The target is a STAS/SEC14 domain-containing protein from Gemmatimonadota. Its site is mostly helical, with exposed hydrophobic side chains set among several basic ones.

Target sequence: MERTHFIEHQGRRILLLDYSGIRDAAEALREIQRSREIVARQPAGSVLVLTHVKDARYNTEVVQALKALVEHNRPYVKASAVVGLGGIQQAIYRTILLFSRRVLKTFDDLEAAKDWLVVQ

Starting minibinder, 73 residues: SEEEKELLKQIGTLEDIYEILAKIVDELEKKAEEAGGEEAEKINKIIKEIENIMKIIELILDHLIAQLLPANQ

The predicted pose of the binder on its target:
């Protein structure tokens, strides 16, 4: 099963970016590139994004790729939710998303994140 | 570690400041649209000054984040 795919929740589509458990930087970069390609096919301002990052490992190259992804996705994304952030990763993600100035919220639970996204 | 805790505190403080400045810029952009003309130009000059401060904070945040990331992890 592909990590980046659409799911349905309460009649709305949510694009899941599942980076959970990725510890290898090359794998992370490949999944980030795939996510970028899928988002580029969507109408402007239309995408509800759910990013799952539990147990992911980051290095400088992956952080730079995430920054580029967030900037690329900005015109397509209506709202963004992130699940699975821990200590250091929360600081990194918050910094990345502040630079993008878009609607984002963090959650501990996937169902809460999906519930929030579909009313945006 | 205590070093990581201090870095995270510094990052959080700068993120809070950055977020406040971004909200101020958003409000000033609305005021400039409403005012138009010469008044909008004055407001846009203030926006640019705030955005310059935000760029400096971005550079500092990039530096502090890099200190949290070990090489090739």
């Amino acid at each position: 099963m592909e990590r980046t795919h659409f799911i349905e929740h309460q009649g709305r589509r949510i694009l899941l970016l599942d980076y959970s458990g990725i510890r290898d930087a090359a794998e992370a970069l490949r999944e980030i590139q795939r996510s970028r390609e899928i988002v580029a096919r969507q109408p402007a301002g239309s995408v509800l994004v759910l990013t799952h990052v539990k147990d992911a490992r980051y290095n400088t190259e992956v952080v730079q790729a995430l920054k580029a992804l967030v900037e690329h996705n900005r015109p397509y994304v209506k709202a963004s939710a992130v699940v699975g952030l821990g200590g250091i990763q929360q600081a990194i993600y918050r910094t990345i998303l502040l630079f993008s100035r878009r609607v984002l919220k963090t959650f501990d639970d996937l169902e809460a994140a999906k519930d929030w996204l579909v009313v945006q | 570690s205590e070093e990581e805790k201090e870095l995270l505190k510094q990052i959080g403080t700068l993120e809070d400041i950055y977020e406040i400045l971004a909200k101020i810029v958003d409000e000033l952009e609305k005021k400039a649209e409403e005012a138009g003309g010469e008044e909008a130009e004055k407001i846009n000059k203030i926006i640019k000054e705030i955005e310059n401060i935000m760029k400096i904070i971005e550079l500092i945040l990039d530096h502090l984040i890099a200190q949290l990331l070990p090489a090739n992890q």

At the start, binder helix 1 ran along target R94, T95, L98 and R101, while helix 2 reached from target F99 past I92 and I88 to the loop around Y58. All structures and outcomes here are predictions, with no measured affinities behind them. Each round edited the baseline, the best design so far, and its edits were carried forward only if the design improved.

Round 1 made E15→Q in helix 1, which was predicted to strengthen binding greatly. The glutamate had formed a salt bridge with target R94 and hydrogen bonded to T95. Glutamine hydrogen bonded to both, still lay against target R94 and L98, and exchanged a backbone bond to T95 for one to A91. An amide can donate hydrogen bonds as well as accept them and is easier to bury than a charge, which probably explains the gain. Q15 entered the baseline.

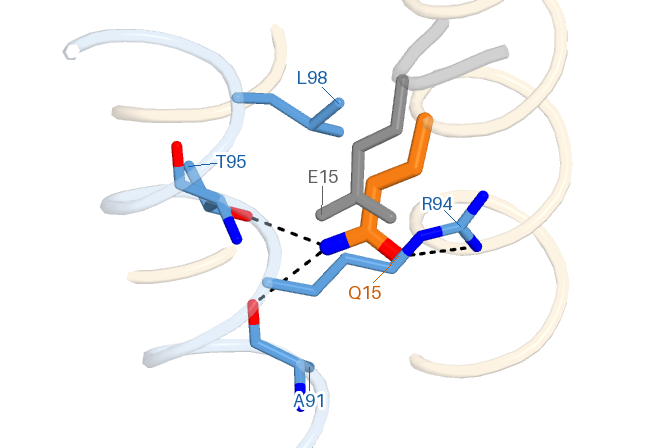
E15→Q beside target A91, R94, T95 and L98, with the old side chain gray, the new one orange and target residues blue. Dashes in these pictures mark polar contacts in a single prediction; a bond that most other predictions lack is treated as absent in the text.

Round 2 combined L69→T, P70→S and Q73→Y, and computed binding went down. Leucine had covered target Y58, N59, T60 and V63, whereas threonine only hydrogen bonded to T60. Serine lost proline's contact with target N59, although the tyrosine reached that same loop. Lost hydrophobic contact may have outweighed what the tyrosine added.

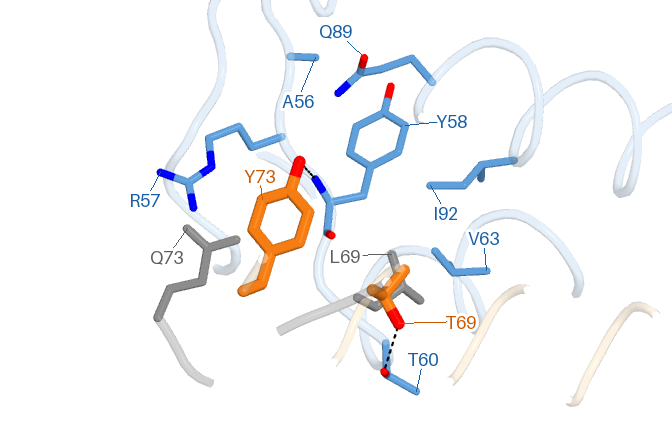
L69→T and Q73→Y near target R57, Y58, T60 and V63.

In round 3, E19→F, E58→K and L61→F were strongly disfavored by the calculation. The variant could not be placed reliably on the target, so only the old contacts offer clues. E19 had paired with target R94, while E58 and L61 had rested on target F99. A lost salt bridge and crowding are both plausible causes.

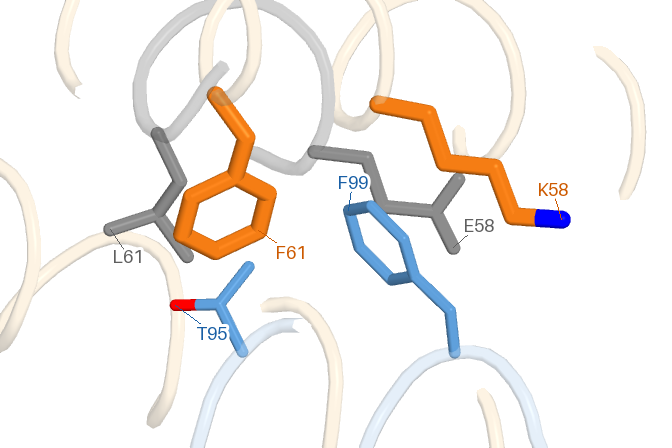
L61→F and E58→K near target T95 and F99.

Round 4 tried Q15→F, D16→E and Q73→S, a set predicted to be highly deleterious. No dependable binding geometry emerged. Phenylalanine cannot reproduce glutamine's hydrogen bonds to target A91, R94 and T95, making it a suspect, but D16's pairing with target R94 may also have suffered.

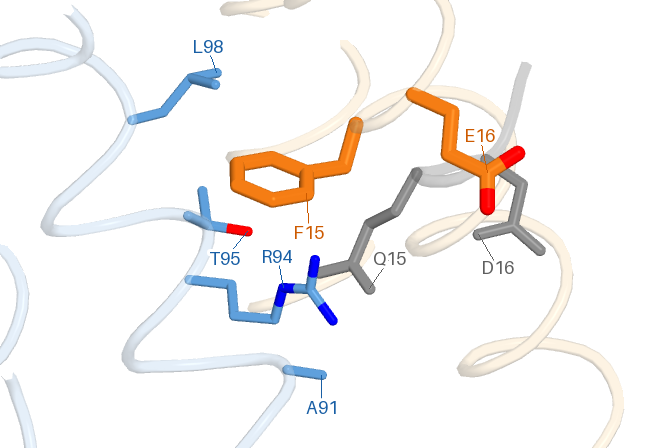
Q15→F and D16→E near target A91, R94, T95 and L98.

With I11→Y, D26→P and E58→N in round 5, computed binding fell sharply. The binder's placement was again uncertain. Proline removed the acid that had paired with target R101 and may have distorted helix 1, while tyrosine added bulk where I11 had only grazed target A91 and T95.

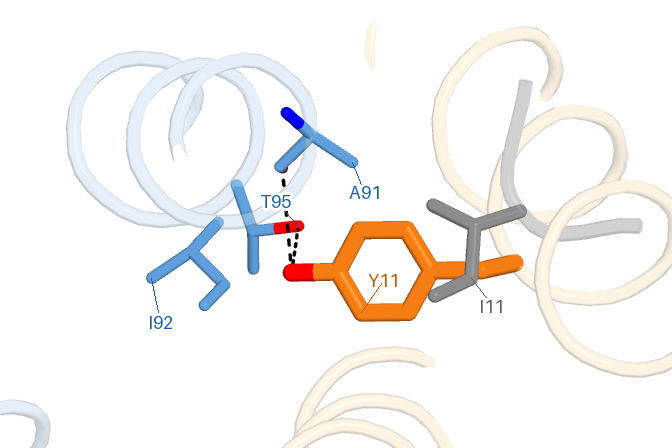
I11→Y near target A91, I92 and T95.

Round 6 introduced G12→K, L61→I and N72→E, together predicted to be beneficial. Isoleucine preserved leucine's packing against target T95 and F99, and E72 gained contact with target N59. Yet K12 sat near target R94 and E72 near target E61, both pairings of like charge, so the contacts do not readily explain the gain. All three edits were kept.

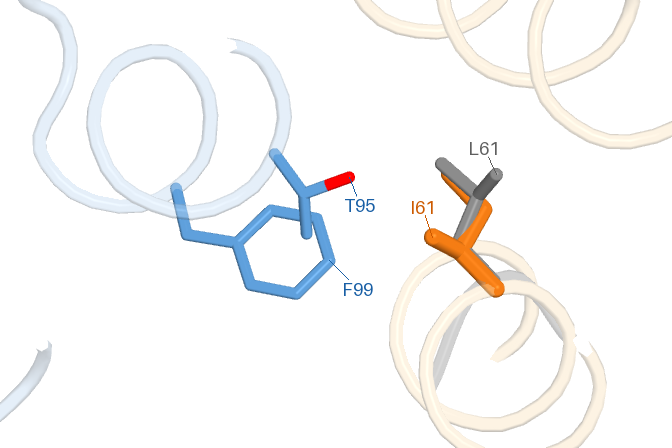
L61→I near target T95 and F99.

Round 7's edits, E4→Y, D16→E and E19→Y, were expected to hurt badly. Both D16 and E19 had formed salt bridges with target R94. Afterward E16 hardly reached that arginine, and Y19 retained only the packing on target L98. Position 4 still just brushed target I88, so the lost charge pairing seems the likeliest cause.

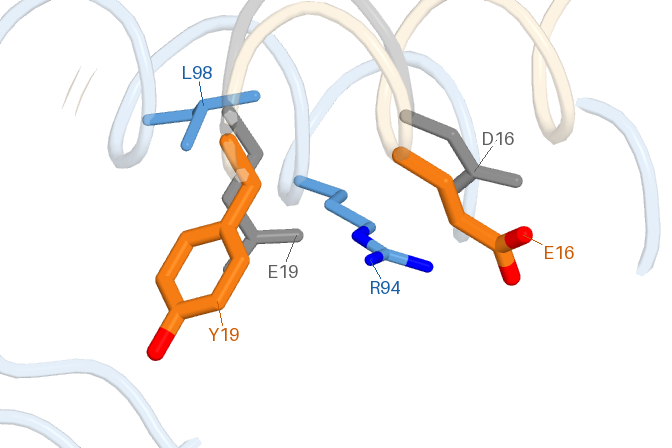
E19→Y and D16→E near target R94 and L98.

Round 8 shortened two helix 1 side chains through L8→V and V25→A, and was predicted to weaken binding. V8 still met target G87 and I88, but A25 lost a faint contact with target R101. Binder D62 also lost its salt bridge to target K67, hinting that the smaller residues altered the overall fit.

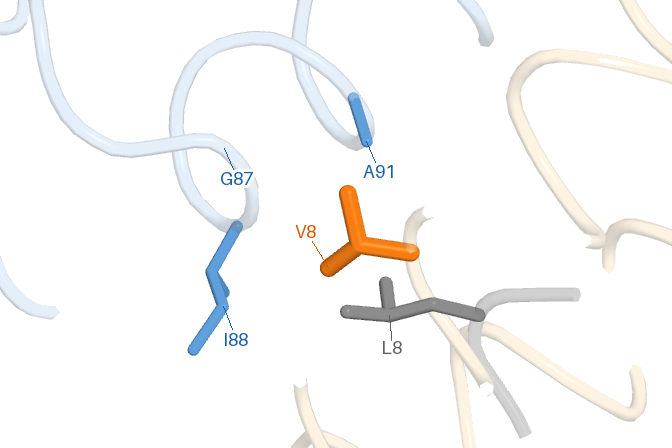
L8→V near target G87, I88 and A91.

In round 9, E19→R, E58→Y and L69→R sent computed binding far down. The modelled complex was too uncertain to interpret. One arginine replaced an acidic partner of target R94, inviting repulsion, and the other replaced a leucine lying against target T60 and V63.

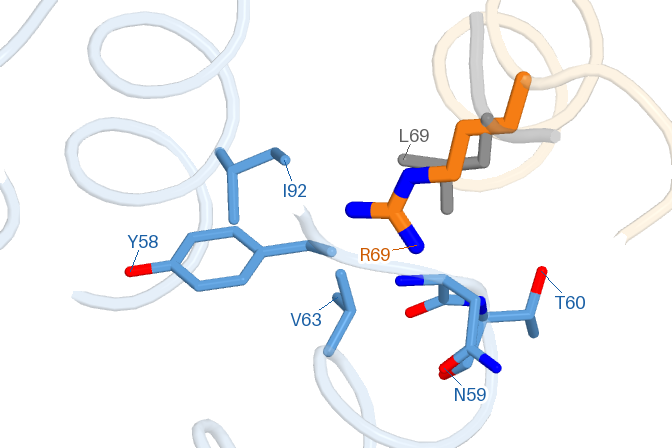
L69→R, overlaid on the earlier design's pose, near target Y58, N59, T60 and V63.

Round 10 tested L69→R alone, and it was strongly disfavored by the calculation. This edit sufficed to leave the binder without a reliable placement. The patch at target T60 and V63 apparently suits a hydrophobic residue much better than a long, charged one, consistent with the threonine variant in round 2.

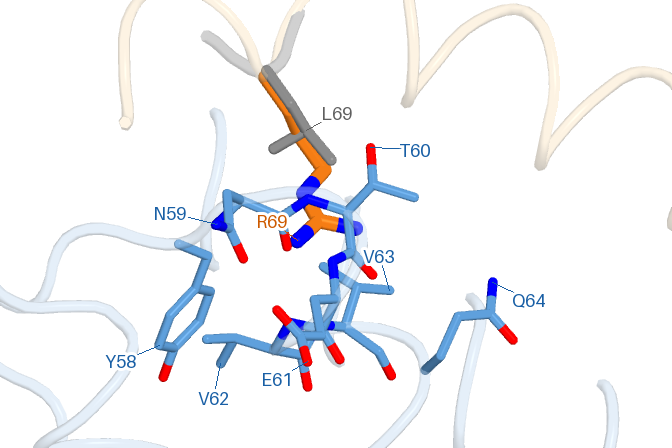
L69→R, overlaid on the earlier design's pose, beside target residues Y58 through Q64.

Round 11 made the neighboring edit L68→D, which was predicted to weaken binding greatly. Aspartate still touched target I88, as leucine had, and binder I65 now touched it too. A contact can persist while its chemistry deteriorates: holding a carboxylate against isoleucine probably strips away water without supplying a polar partner.

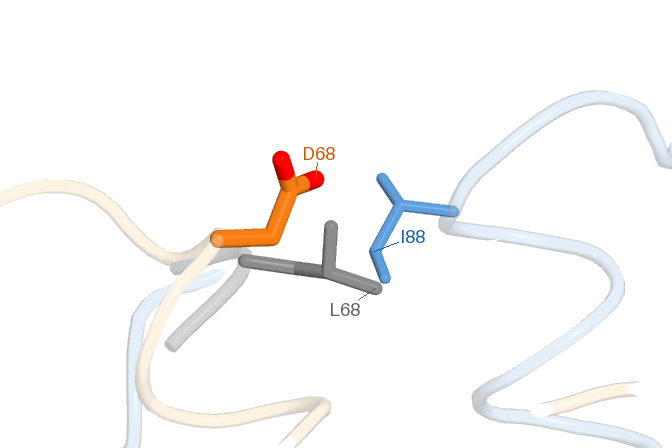
L68→D near target I88.

Round 12 paired E19→Q with E72→N, and was expected to hurt. Q19 stayed against target L98, but its salt bridge to R94 became a hydrogen bond. N72 only skimmed target N59, where glutamate had packed. Either loss could be responsible, so the amide's advantage at position 15 should not be assumed elsewhere.

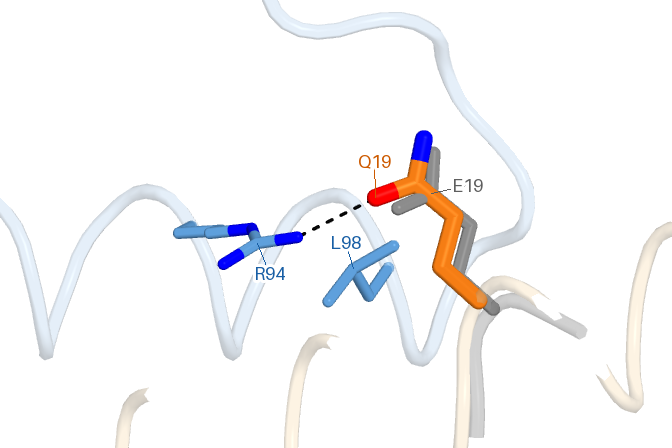
E19→Q near target R94 and L98.

Round 13 brought E49→I, I53→P and I57→L into helix 2, and computed binding went up. None of these positions held a stable contact with the target before or after, but binder E29 gained a salt bridge to target R101. Proline often bends a helix, so an indirect shift is possible, though no edit can be credited alone. All three joined the baseline.

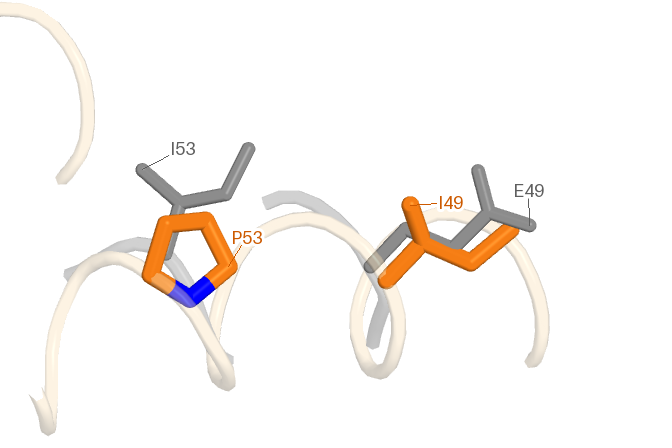
E49→I and I53→P, with no target residue near enough to draw.

In round 14, Q15→T, D16→Y and E19→W were predicted to be severely deleterious. No trustworthy arrangement of the complex was found. All three original residues had bonded to target R94, and a short threonine with two aromatic side chains presumably could not rebuild that polar network.

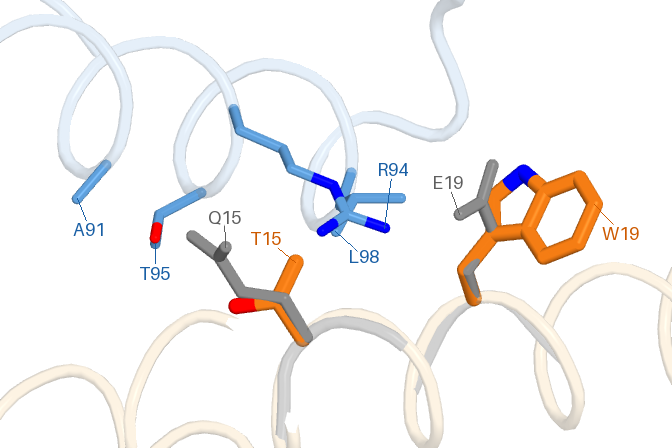
Q15→T and E19→W, overlaid on the earlier design's pose, near target A91, R94, T95 and L98.

Round 15 made E4→I and P70→K, a pair favored by the calculation. Isoleucine settled against target I88, which the glutamate had scarcely reached, and binder E72 gained contact there too. K70 gave up proline's contact with target Y58, and L69 lost touch with target T60. Better coverage of I88 may have outweighed those losses. Both edits were retained.

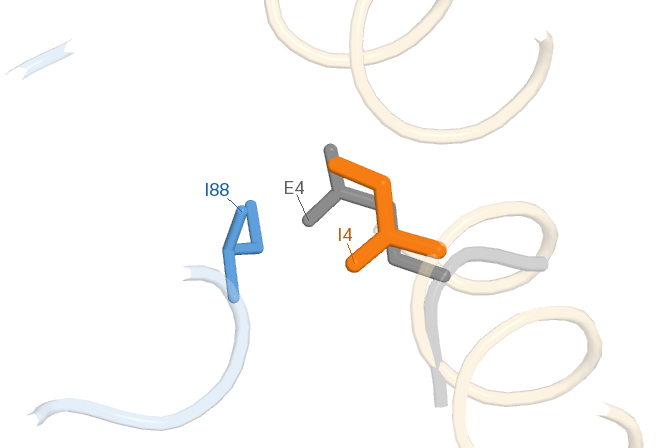
E4→I near target I88.

Round 16 tried E58→L, which was predicted to be neutral. Leucine kept the contact with target F99 and added L98, but among other shifts binder Y18 lost its contact with F99. Gains and losses may have cancelled, and the baseline kept E58.

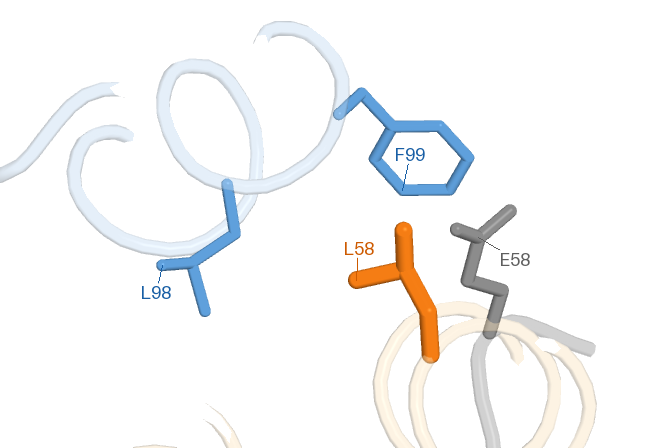
E58→L near target L98 and F99.

The best design was the baseline from round 15, predicted to bind far better than the start. It carried E4→I, G12→K, E15→Q, E49→I, I53→P, I57→L, L61→I, P70→K and N72→E.

Final sequence: SEEIKELLKQIKTLQDIYEILAKIVDELEKKAEEAGGEEAEKINKIIKIIENPMKILELIIDHLIAQLLKAEQ

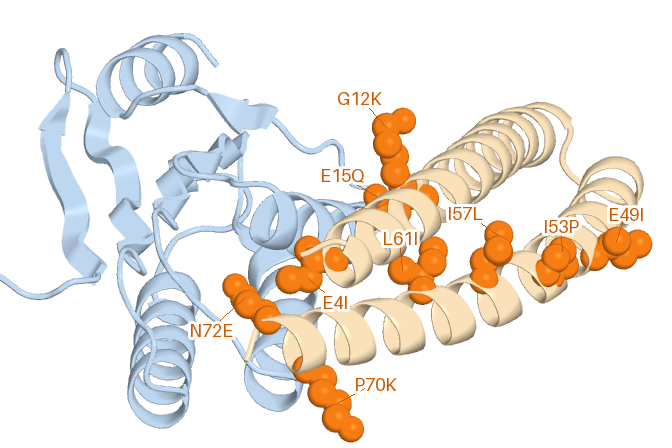
The final complex, with the target pale blue, the binder pale orange and side chains that differ from the start as orange spheres.

Against this target, the predictions favor glutamine at binder position 15, hydrogen bonding to target A91, R94 and T95, with acidic D16 and E19 alongside. Acids also faced the other basic residues in the final model, although none was tested alone: binder D26, E29 and E51 met target R101, binder D62 met K67, and binder E72 met R57.

Elsewhere they favor hydrophobic side chains: binder I4, L8 and L68 around target G87 and I88, binder Y18, I61 and I65 along the helix from target A91 to F99, and binder L69 by the loop at target N59. Position 58 accepted either glutamate or leucine. The changes to avoid, by these predictions, are charged residues at 68 or 69 and bulky aromatics in place of the polar group around target R94.